The binder covers a largely helical face of its target, the receiver domain of a CheY-like response regulator from Chamaesiphon. Aromatic side chains lie in the middle of this surface, with charged residues and loops around them.

The target's sequence: MKKILIVEDSPSERDLITLYLKNNNYQVISTDNAEDGMELAANQQPDAIVTDITMEGINGFEFCRLLKAYPDTSQIPIIACTARDRDLDRFWGQKQGMDIYITKPYSEQELVTAIESIIK

The starting design, a 79-residue minibinder: NLLGFESPESRRRLAAALKELLPILKAGDKGVYKREMRIVEEEGDKDSAAYFILRMAVEDPNFVREIIGDIEAMLKKLQ

Folding the sequences together gives this model.
Amino acid sequence: MKKILIVEDSPSERDLITLYLKNNNYQVISTDNAEDGMELAANQQPDAIVTDITMEGINGFEFCRLLKAYPDTSQIPIIACTARDRDLDRFWGQKQGMDIYITKPYSEQELVTAIESIIK
Amino acid sequence: NLLGFESPESRRRLAAALKELLPILKAGDKGVYKREMRIVEEEGDKDSAAYFILRMAVEDPNFVREIIGDIEAMLKKLQ
Repeated sequence: MKKILIVEDSPSERDLITLYLKNNNYQVISTDNAEDGMELAANQQPDAIVTDITMEGINGFEFCRLLKAYPDTSQIPIIACTARDRDLDRFWGQKQGMDIYITKPYSEQELVTAIESIIK
Repeated sequence: NLLGFESPESRRRLAAALKELLPILKAGDKGVYKREMRIVEEEGDKDSAAYFILRMAVEDPNFVREIIGDIEAMLKKLQ
């Protein structure tokens, strides 16, 4: 069973993503901050990470940079799910190593299709 | 492949944003970067890519050279 880490500080968004993924037979690990996300990524070795950009403390751009900086986590695919829809944000996400950039609002199918495309 | 930039409109918007950022980075001056960061932060946008890039430019001069090159290469692709 594939394991997905969710890093999202909004409880309602975290619950929504969790529901979508569990409906599609994914194991879900979730946290509300990037620091715990770093530890969970290293210790649990998820098959992909779904992260927001807008977060207190370490935001999603910094989170992505840190994940890519360490060998233990650098190969884990990263999907951004975020309200940030500026073209520069999307471009920079790519440069930082985000594999897919999904802007809110998105459907269950859009999220699941994205995950299926990067964990195979 | 340009991540999410398949339409001519999205390519034009990205090019415009990059053209606006490039001269700021080329100024080569941490004081300029910090002033631009304050402007972005006052607009409530400290989670933006622009803010992140400027912060890295303050912290690492080699980053500035590298990202200028990347932006210039991308602008050529968007022509």

At the outset, binder helices 1, 3 and 4 gather around the target's Phe91 and Trp92, while salt bridges reach the target's Glu62, Arg84, Asp87 and Lys95. Each candidate is made from the best design so far, called the parent, and compared with it. All structures and binding changes here are computed by a predictive model, not measured.

## Candidate 1: position 70

With p.Asp70Glu, predicted affinity is about the same. The binder's Asp70, in helix 4, lies against the target's Lys95 and forms a salt bridge with it. The longer glutamate loses the packing but keeps the bridge, so either acid seems to serve. The parent stays.

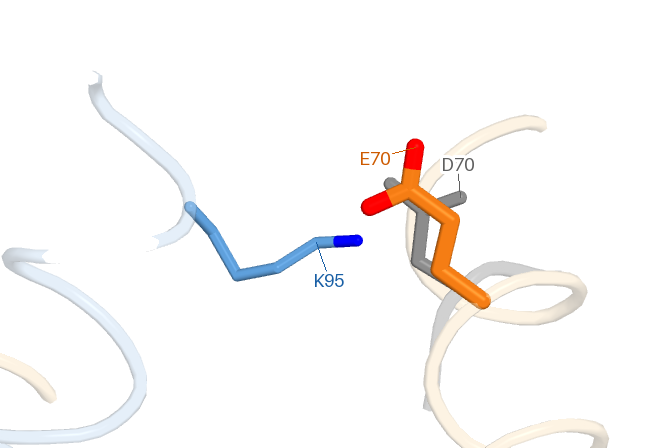
The p.Asp70Glu substitution beside target Lys95, with the old side chain in gray, the new one in orange and the target in blue. Throughout, dashed lines are the polar contacts of just the one model drawn; the text counts only contacts that most of the models share.

## Candidate 2: position 74

The substitution p.Met74Lys is expected to hurt. Both side chains reach from helix 4 to the target's Phe91, but lysine brings a charge to an aromatic ring, which probably prefers nonpolar methionine. New hydrogen bonds from binder Ser10 to target Asp87 and binder Asp47 to target Arg84 do not compensate, and Met74 is retained.

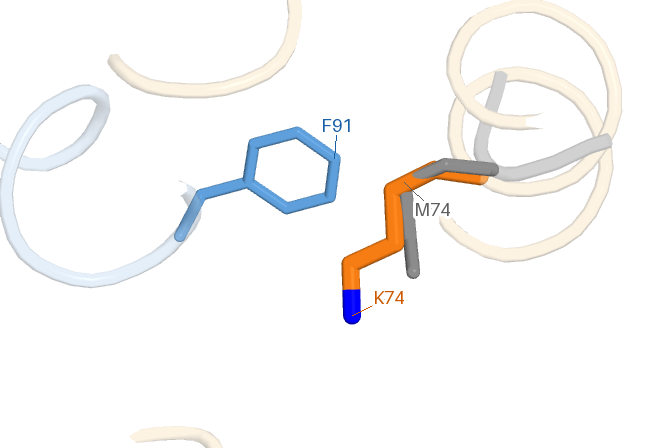
The p.Met74Lys substitution and target Phe91.

## Candidate 3: position 14

Predicted affinity falls sharply with p.Leu14Arg. In the parent, Leu14 of helix 1 rests against the target's Asp87 and Phe91. With arginine, the model cannot place the binder reliably, so there are no new contacts to interpret. A long, charged side chain may simply not fit this greasy spot, even with an acid nearby. Leucine stays.

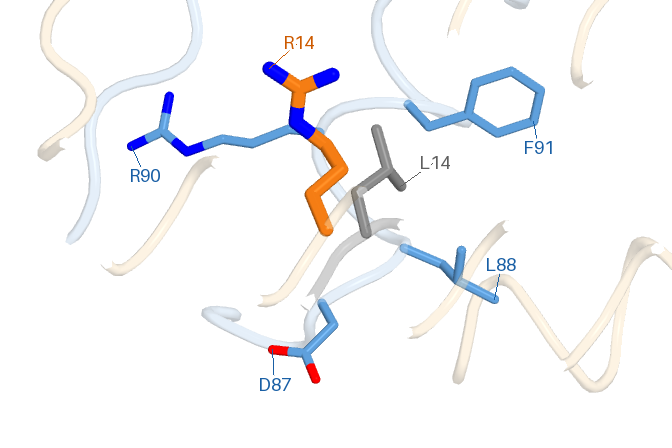
The p.Leu14Arg substitution with target Asp87, Leu88, Arg90 and Phe91.

## Candidate 4: positions 4 and 17

The pair p.Gly4Asp/p.Ala17Gln leaves predicted affinity essentially unchanged. Binder position 4, in a loop, trades a glancing contact with target Arg90 for one with Gln94. In helix 1, Ala17 only grazes the target's Leu88, whereas glutamine lies against it and hydrogen-bonds to its backbone. Binder Leu14 also reaches Leu88, and binder Ser10 bonds to target Asp87. These extra contacts bring no evident benefit, and neither substitution is kept.

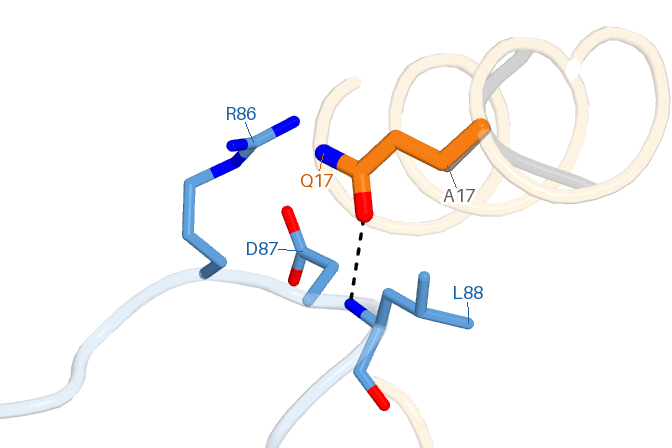
The p.Ala17Gln substitution with target Arg86, Asp87 and Leu88.

## Candidate 5: positions 50 and 67

Together, p.Ala50Glu/p.Ile67Phe are expected to enhance affinity. In helix 4, Ile67 touches the target's Trp92, while phenylalanine spans both Phe91 and Trp92. Binder Met56 now meets Trp92 too. In helix 3, Ala50 skims target Leu88, and glutamate adds a light contact with target Arg86. Fuller aromatic packing or an acid near that arginine could explain the gain, but this candidate cannot separate them. It becomes the parent.

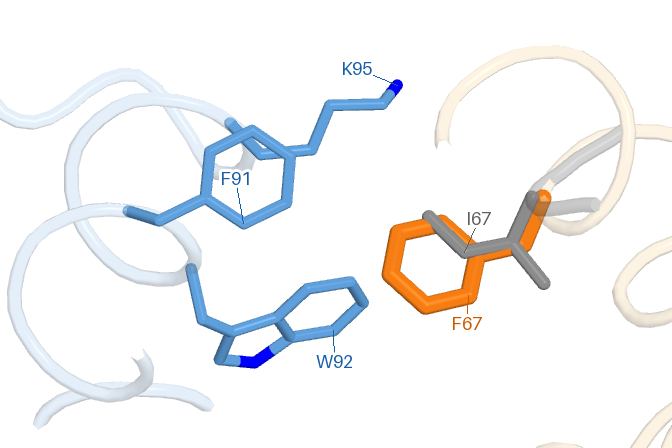
The p.Ile67Phe substitution with target Phe91, Trp92 and Lys95.

## Candidate 6: position 49

Predicted affinity is lower for p.Ala49Ser. The binder's Ala49, in helix 3, nestles among the target's Phe61, Leu88, Asp89 and Trp92, with a backbone hydrogen bond to Asp89. Serine keeps that bond and adds its own to Asp89, and binder Ser10 bonds to target Asp87, but the Leu88 contact disappears. Burying a hydroxyl in this mostly nonpolar pocket likely costs more than the bonds repay. Alanine remains.

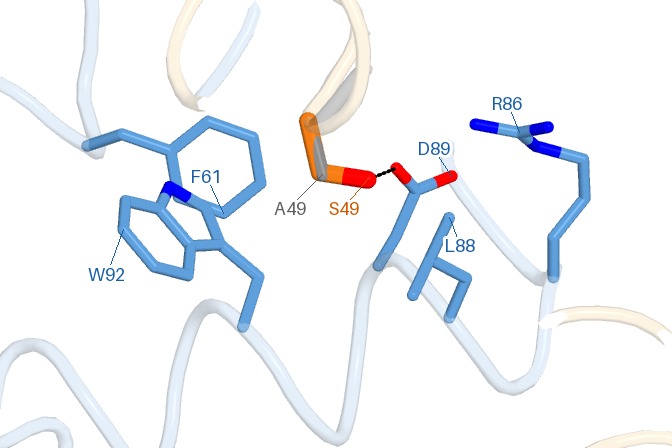
The p.Ala49Ser substitution with target Phe61, Arg86, Leu88, Asp89 and Trp92.

## Candidate 7: position 67

Making p.Phe67Val has little effect on predicted affinity. Valine still touches the target's Trp92 but no longer reaches Phe91, and binder Met56 loses its contact with Trp92. The large ring therefore looks dispensable, which hints that Glu50 contributed to the earlier gain, though it was never tested alone. The parent keeps Phe67.

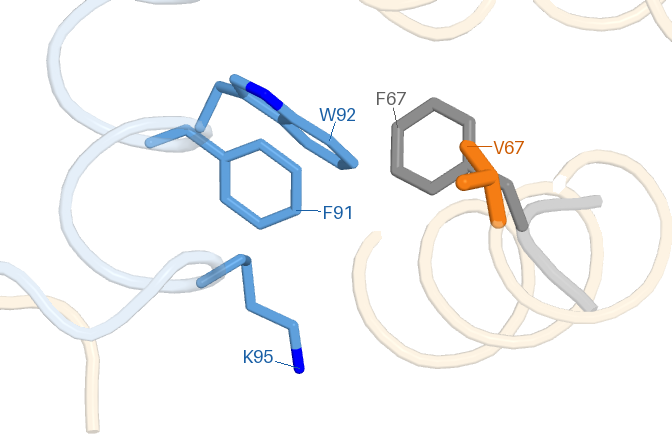
The p.Phe67Val substitution with target Phe91, Trp92 and Lys95.

## Candidate 8: positions 14 and 52

The combination p.Leu14Gln/p.Phe52Gln is expected to reduce affinity greatly. Binder Gln14 still meets the target's Asp87 and Phe91, but with a polar amide in place of hydrocarbon. In helix 3, Phe52 covers the target's Phe61, Glu62 and Trp92, whereas glutamine keeps only Trp92, to which it hydrogen-bonds.

The binder's N-terminal loop also loosens: Leu3 loses its backbone hydrogen bond to target Gln94, and Phe5 leaves target Asp87 and Phe91. Binder Ala17 does gain contact with target Leu88. The arginine result makes position 14 a suspect, but either substitution could be responsible, and both are dropped.

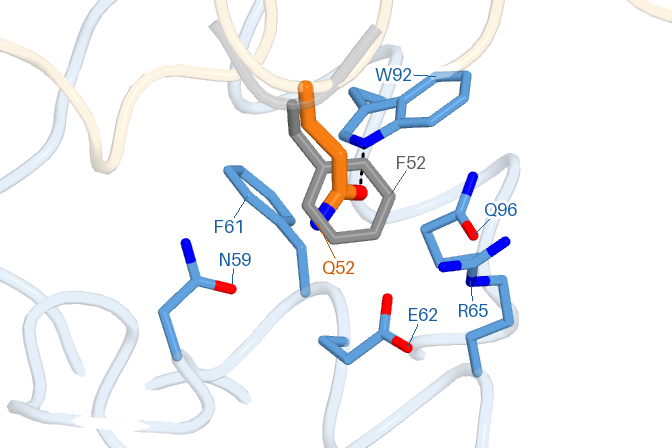
The p.Phe52Gln substitution with target Asn59, Phe61, Glu62, Arg65, Trp92 and Gln96.

## Candidate 9: position 3

Predicted affinity holds steady with p.Leu3Val. This binder loop residue holds the target's Gln94 through a backbone hydrogen bond, which valine makes just as leucine does. The parent is unchanged.

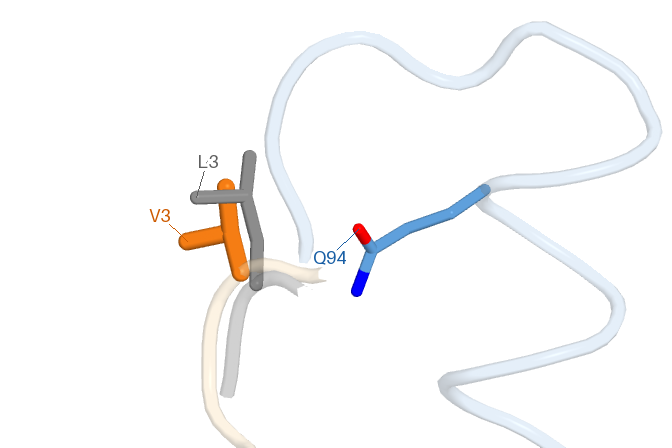
The p.Leu3Val substitution and target Gln94.

## Candidate 10: positions 14 and 47

With p.Leu14His/p.Asp47Glu, predicted affinity is far lower. In the parent, Leu14 contacts the target's Asp87 and Phe91, and the loop residue Asp47 sits against the target's Thr54. The variant yields no trustworthy model of the complex. Another polar replacement for Leu14 coincides with a large loss, although the longer acid at 47 may share the blame. Neither is carried forward.

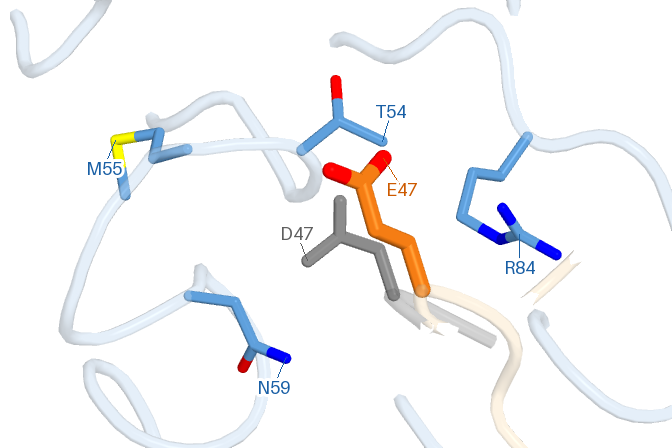
The p.Asp47Glu substitution with target Thr54, Met55, Asn59 and Arg84.

## Candidate 11: position 48

The substitution p.Ser48Ala is expected neither to help nor to hurt. Binder Ser48, in the loop before helix 3, only brushes the target's Phe61, Arg84 and Asp89. Alanine does likewise and also skims Arg86, so the hydroxyl appears to contribute little. The parent stands.

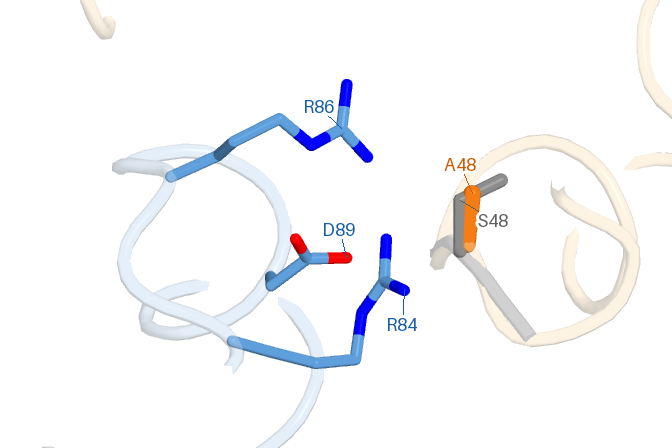
The p.Ser48Ala substitution with target Arg84, Arg86 and Asp89.

## Candidate 12: position 56

Predicted affinity rises with p.Met56Leu. From helix 3, both residues contact the target's Arg65 and Trp92. Elsewhere, binder Leu2 now meets target Phe91, and binder Ile53 meets target Leu88. Branched and less flexible than methionine, leucine may seat the helix more snugly against the tryptophan. This candidate is the new parent.

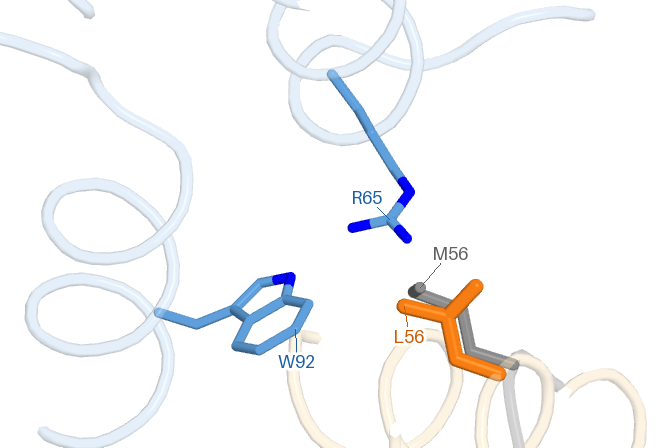
The p.Met56Leu substitution with target Arg65 and Trp92.

## Candidate 13: position 3

For p.Leu3His, predicted affinity matches the parent's closely. Histidine preserves the backbone hydrogen bond to the target's Gln94, as valine did. A main-chain contact would explain why such different side chains are tolerated. Leu3 stays.

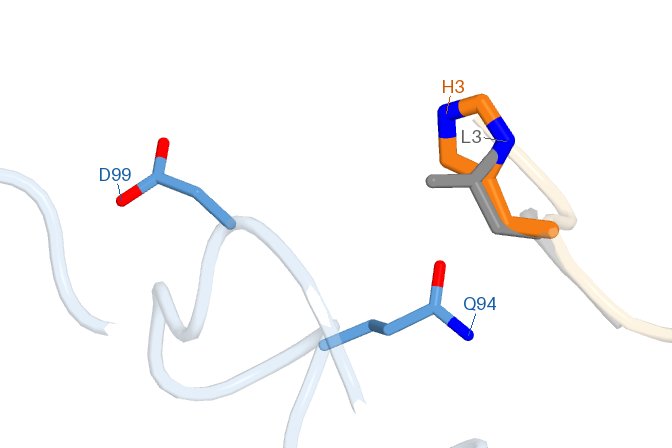
The p.Leu3His substitution with target Gln94 and Asp99.

## Candidate 14: position 45

Introducing p.Asp45Phe is expected to hurt badly. From a binder loop, Asp45 forms salt bridges with the target's Arg84 and Arg86. Phenylalanine can lean on Arg86 but cannot pair with either charge. These arginines appear to need an acidic partner, and Asp45 is retained.

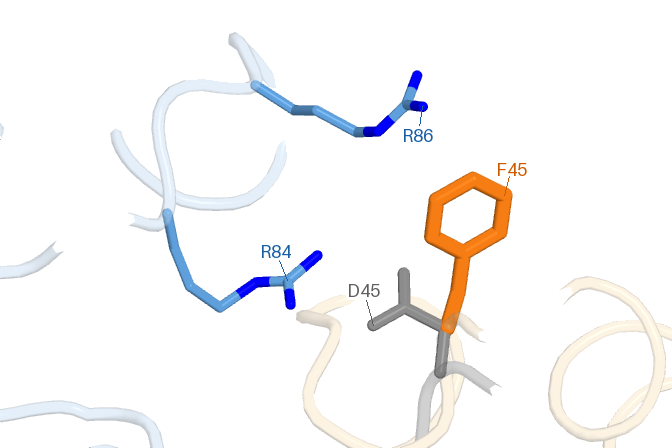
The p.Asp45Phe substitution with target Arg84 and Arg86.

## Candidate 15: position 47

Predicted affinity falls with p.Asp47Val. The binder's Asp47 touches the target's Thr54 and hydrogen-bonds to Asn59. Valine makes nonpolar contact with the target's Ile53, Thr54 and Asn59, but gives up the hydrogen bond. Its small side chain may not offer enough in exchange. The parent keeps aspartate.

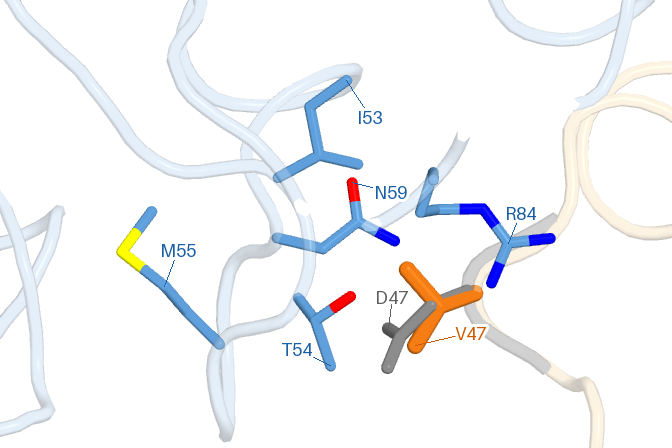
The p.Asp47Val substitution with target Ile53, Thr54, Met55, Asn59 and Arg84.

## Candidate 16: position 52

The substitution p.Phe52Asp is expected to help. In this parent, Phe52 lies against the target's Phe61, Glu62, Arg65 and Trp92. Aspartate leaves Glu62 but still contacts Phe61 and Trp92, while forming a salt bridge with Arg65 and a hydrogen bond with Trp92. Glutamine also bonded to Trp92, so the charge pairing is a plausible source of the gain, though that comparison is clouded by the accompanying change at 14.

Elsewhere, binder Asp47 gains a backbone hydrogen bond to target Arg84. Binder Leu21 and Ile53 lose contact with target Leu88, while binder Glu50 settles against it, close to the like charge of target Asp89. This candidate becomes the parent.

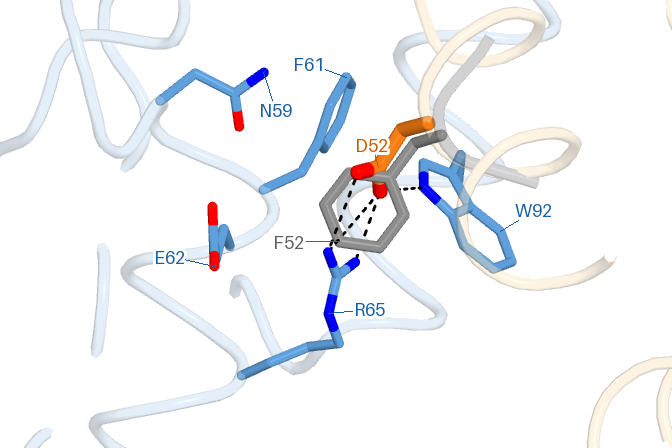
The p.Phe52Asp substitution with target Asn59, Phe61, Glu62, Arg65 and Trp92.

## Candidate 17: position 47

With p.Asp47Phe, predicted affinity barely moves. Binder position 47 loses its hydrogen bonds to the target's Asn59 and Arg84, but the ring spreads over the target's Thr54, Met55 and Glu56, and binder Lys46 gains a salt bridge to Glu56. Binder Glu50 draws away from target Leu88 and Asp89, and binder Asp52 loses its packing against target Trp92. The new contacts may offset the losses in a way valine's did not, although the parents differ. Asp47 stays.

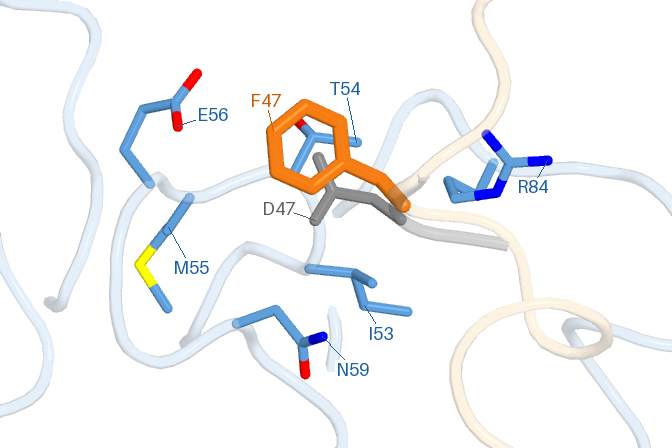
The p.Asp47Phe substitution with target Ile53, Thr54, Met55, Glu56, Asn59 and Arg84.

## The resulting design

The best design overall is candidate 16, carrying p.Ala50Glu/p.Phe52Asp/p.Met56Leu/p.Ile67Phe. Its predicted affinity is much higher than the starting design's, and its interface is modelled with confidence. In that model, binder Glu50 forms a salt bridge with target Arg86.

Its sequence: NLLGFESPESRRRLAAALKELLPILKAGDKGVYKREMRIVEEEGDKDSAEYDILRLAVEDPNFVREFIGDIEAMLKKLQ

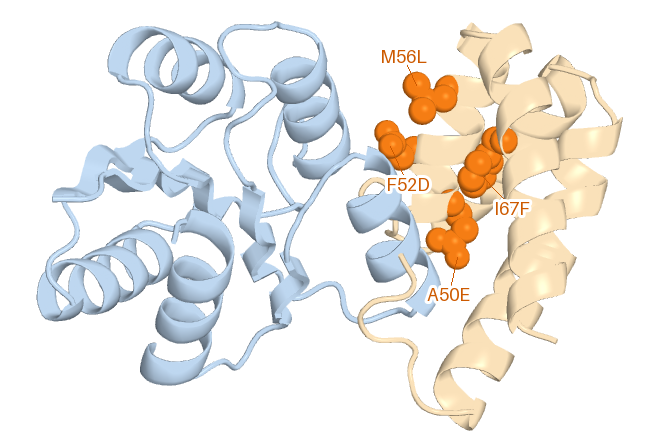
The whole final complex, with the target in pale blue, the binder in pale orange and the side chains that differ from the start as orange spheres.

## What this target wants

The predictions favor a nonpolar cover for the target's Phe91 and Trp92. Binder Leu14 and Met74 serve the phenylalanine, supported by the untested Phe5 and Leu18. At the tryptophan, they favor alanine over serine at binder position 49 and leucine over methionine at 56, while either phenylalanine or valine suits 67.

Around that center, they favor acids facing the target's arginines: binder Asp45 for Arg84 and Arg86, Asp52 for Arg65, and possibly Glu50 for Arg86. Either acid at binder position 70 pairs with target Lys95. Position 47 accepts a hydrogen-bonding aspartate or a broad aromatic ring, and positions 3 and 48 tolerate the changes tried.

The changes to avoid, by these predictions, are polar or charged side chains at binder position 14, lysine at 74, serine at 49, valine at 47 and loss of the acid at 45. An added hydrogen bond is not enough by itself, and polar groups fare best where the target offers a matching charge.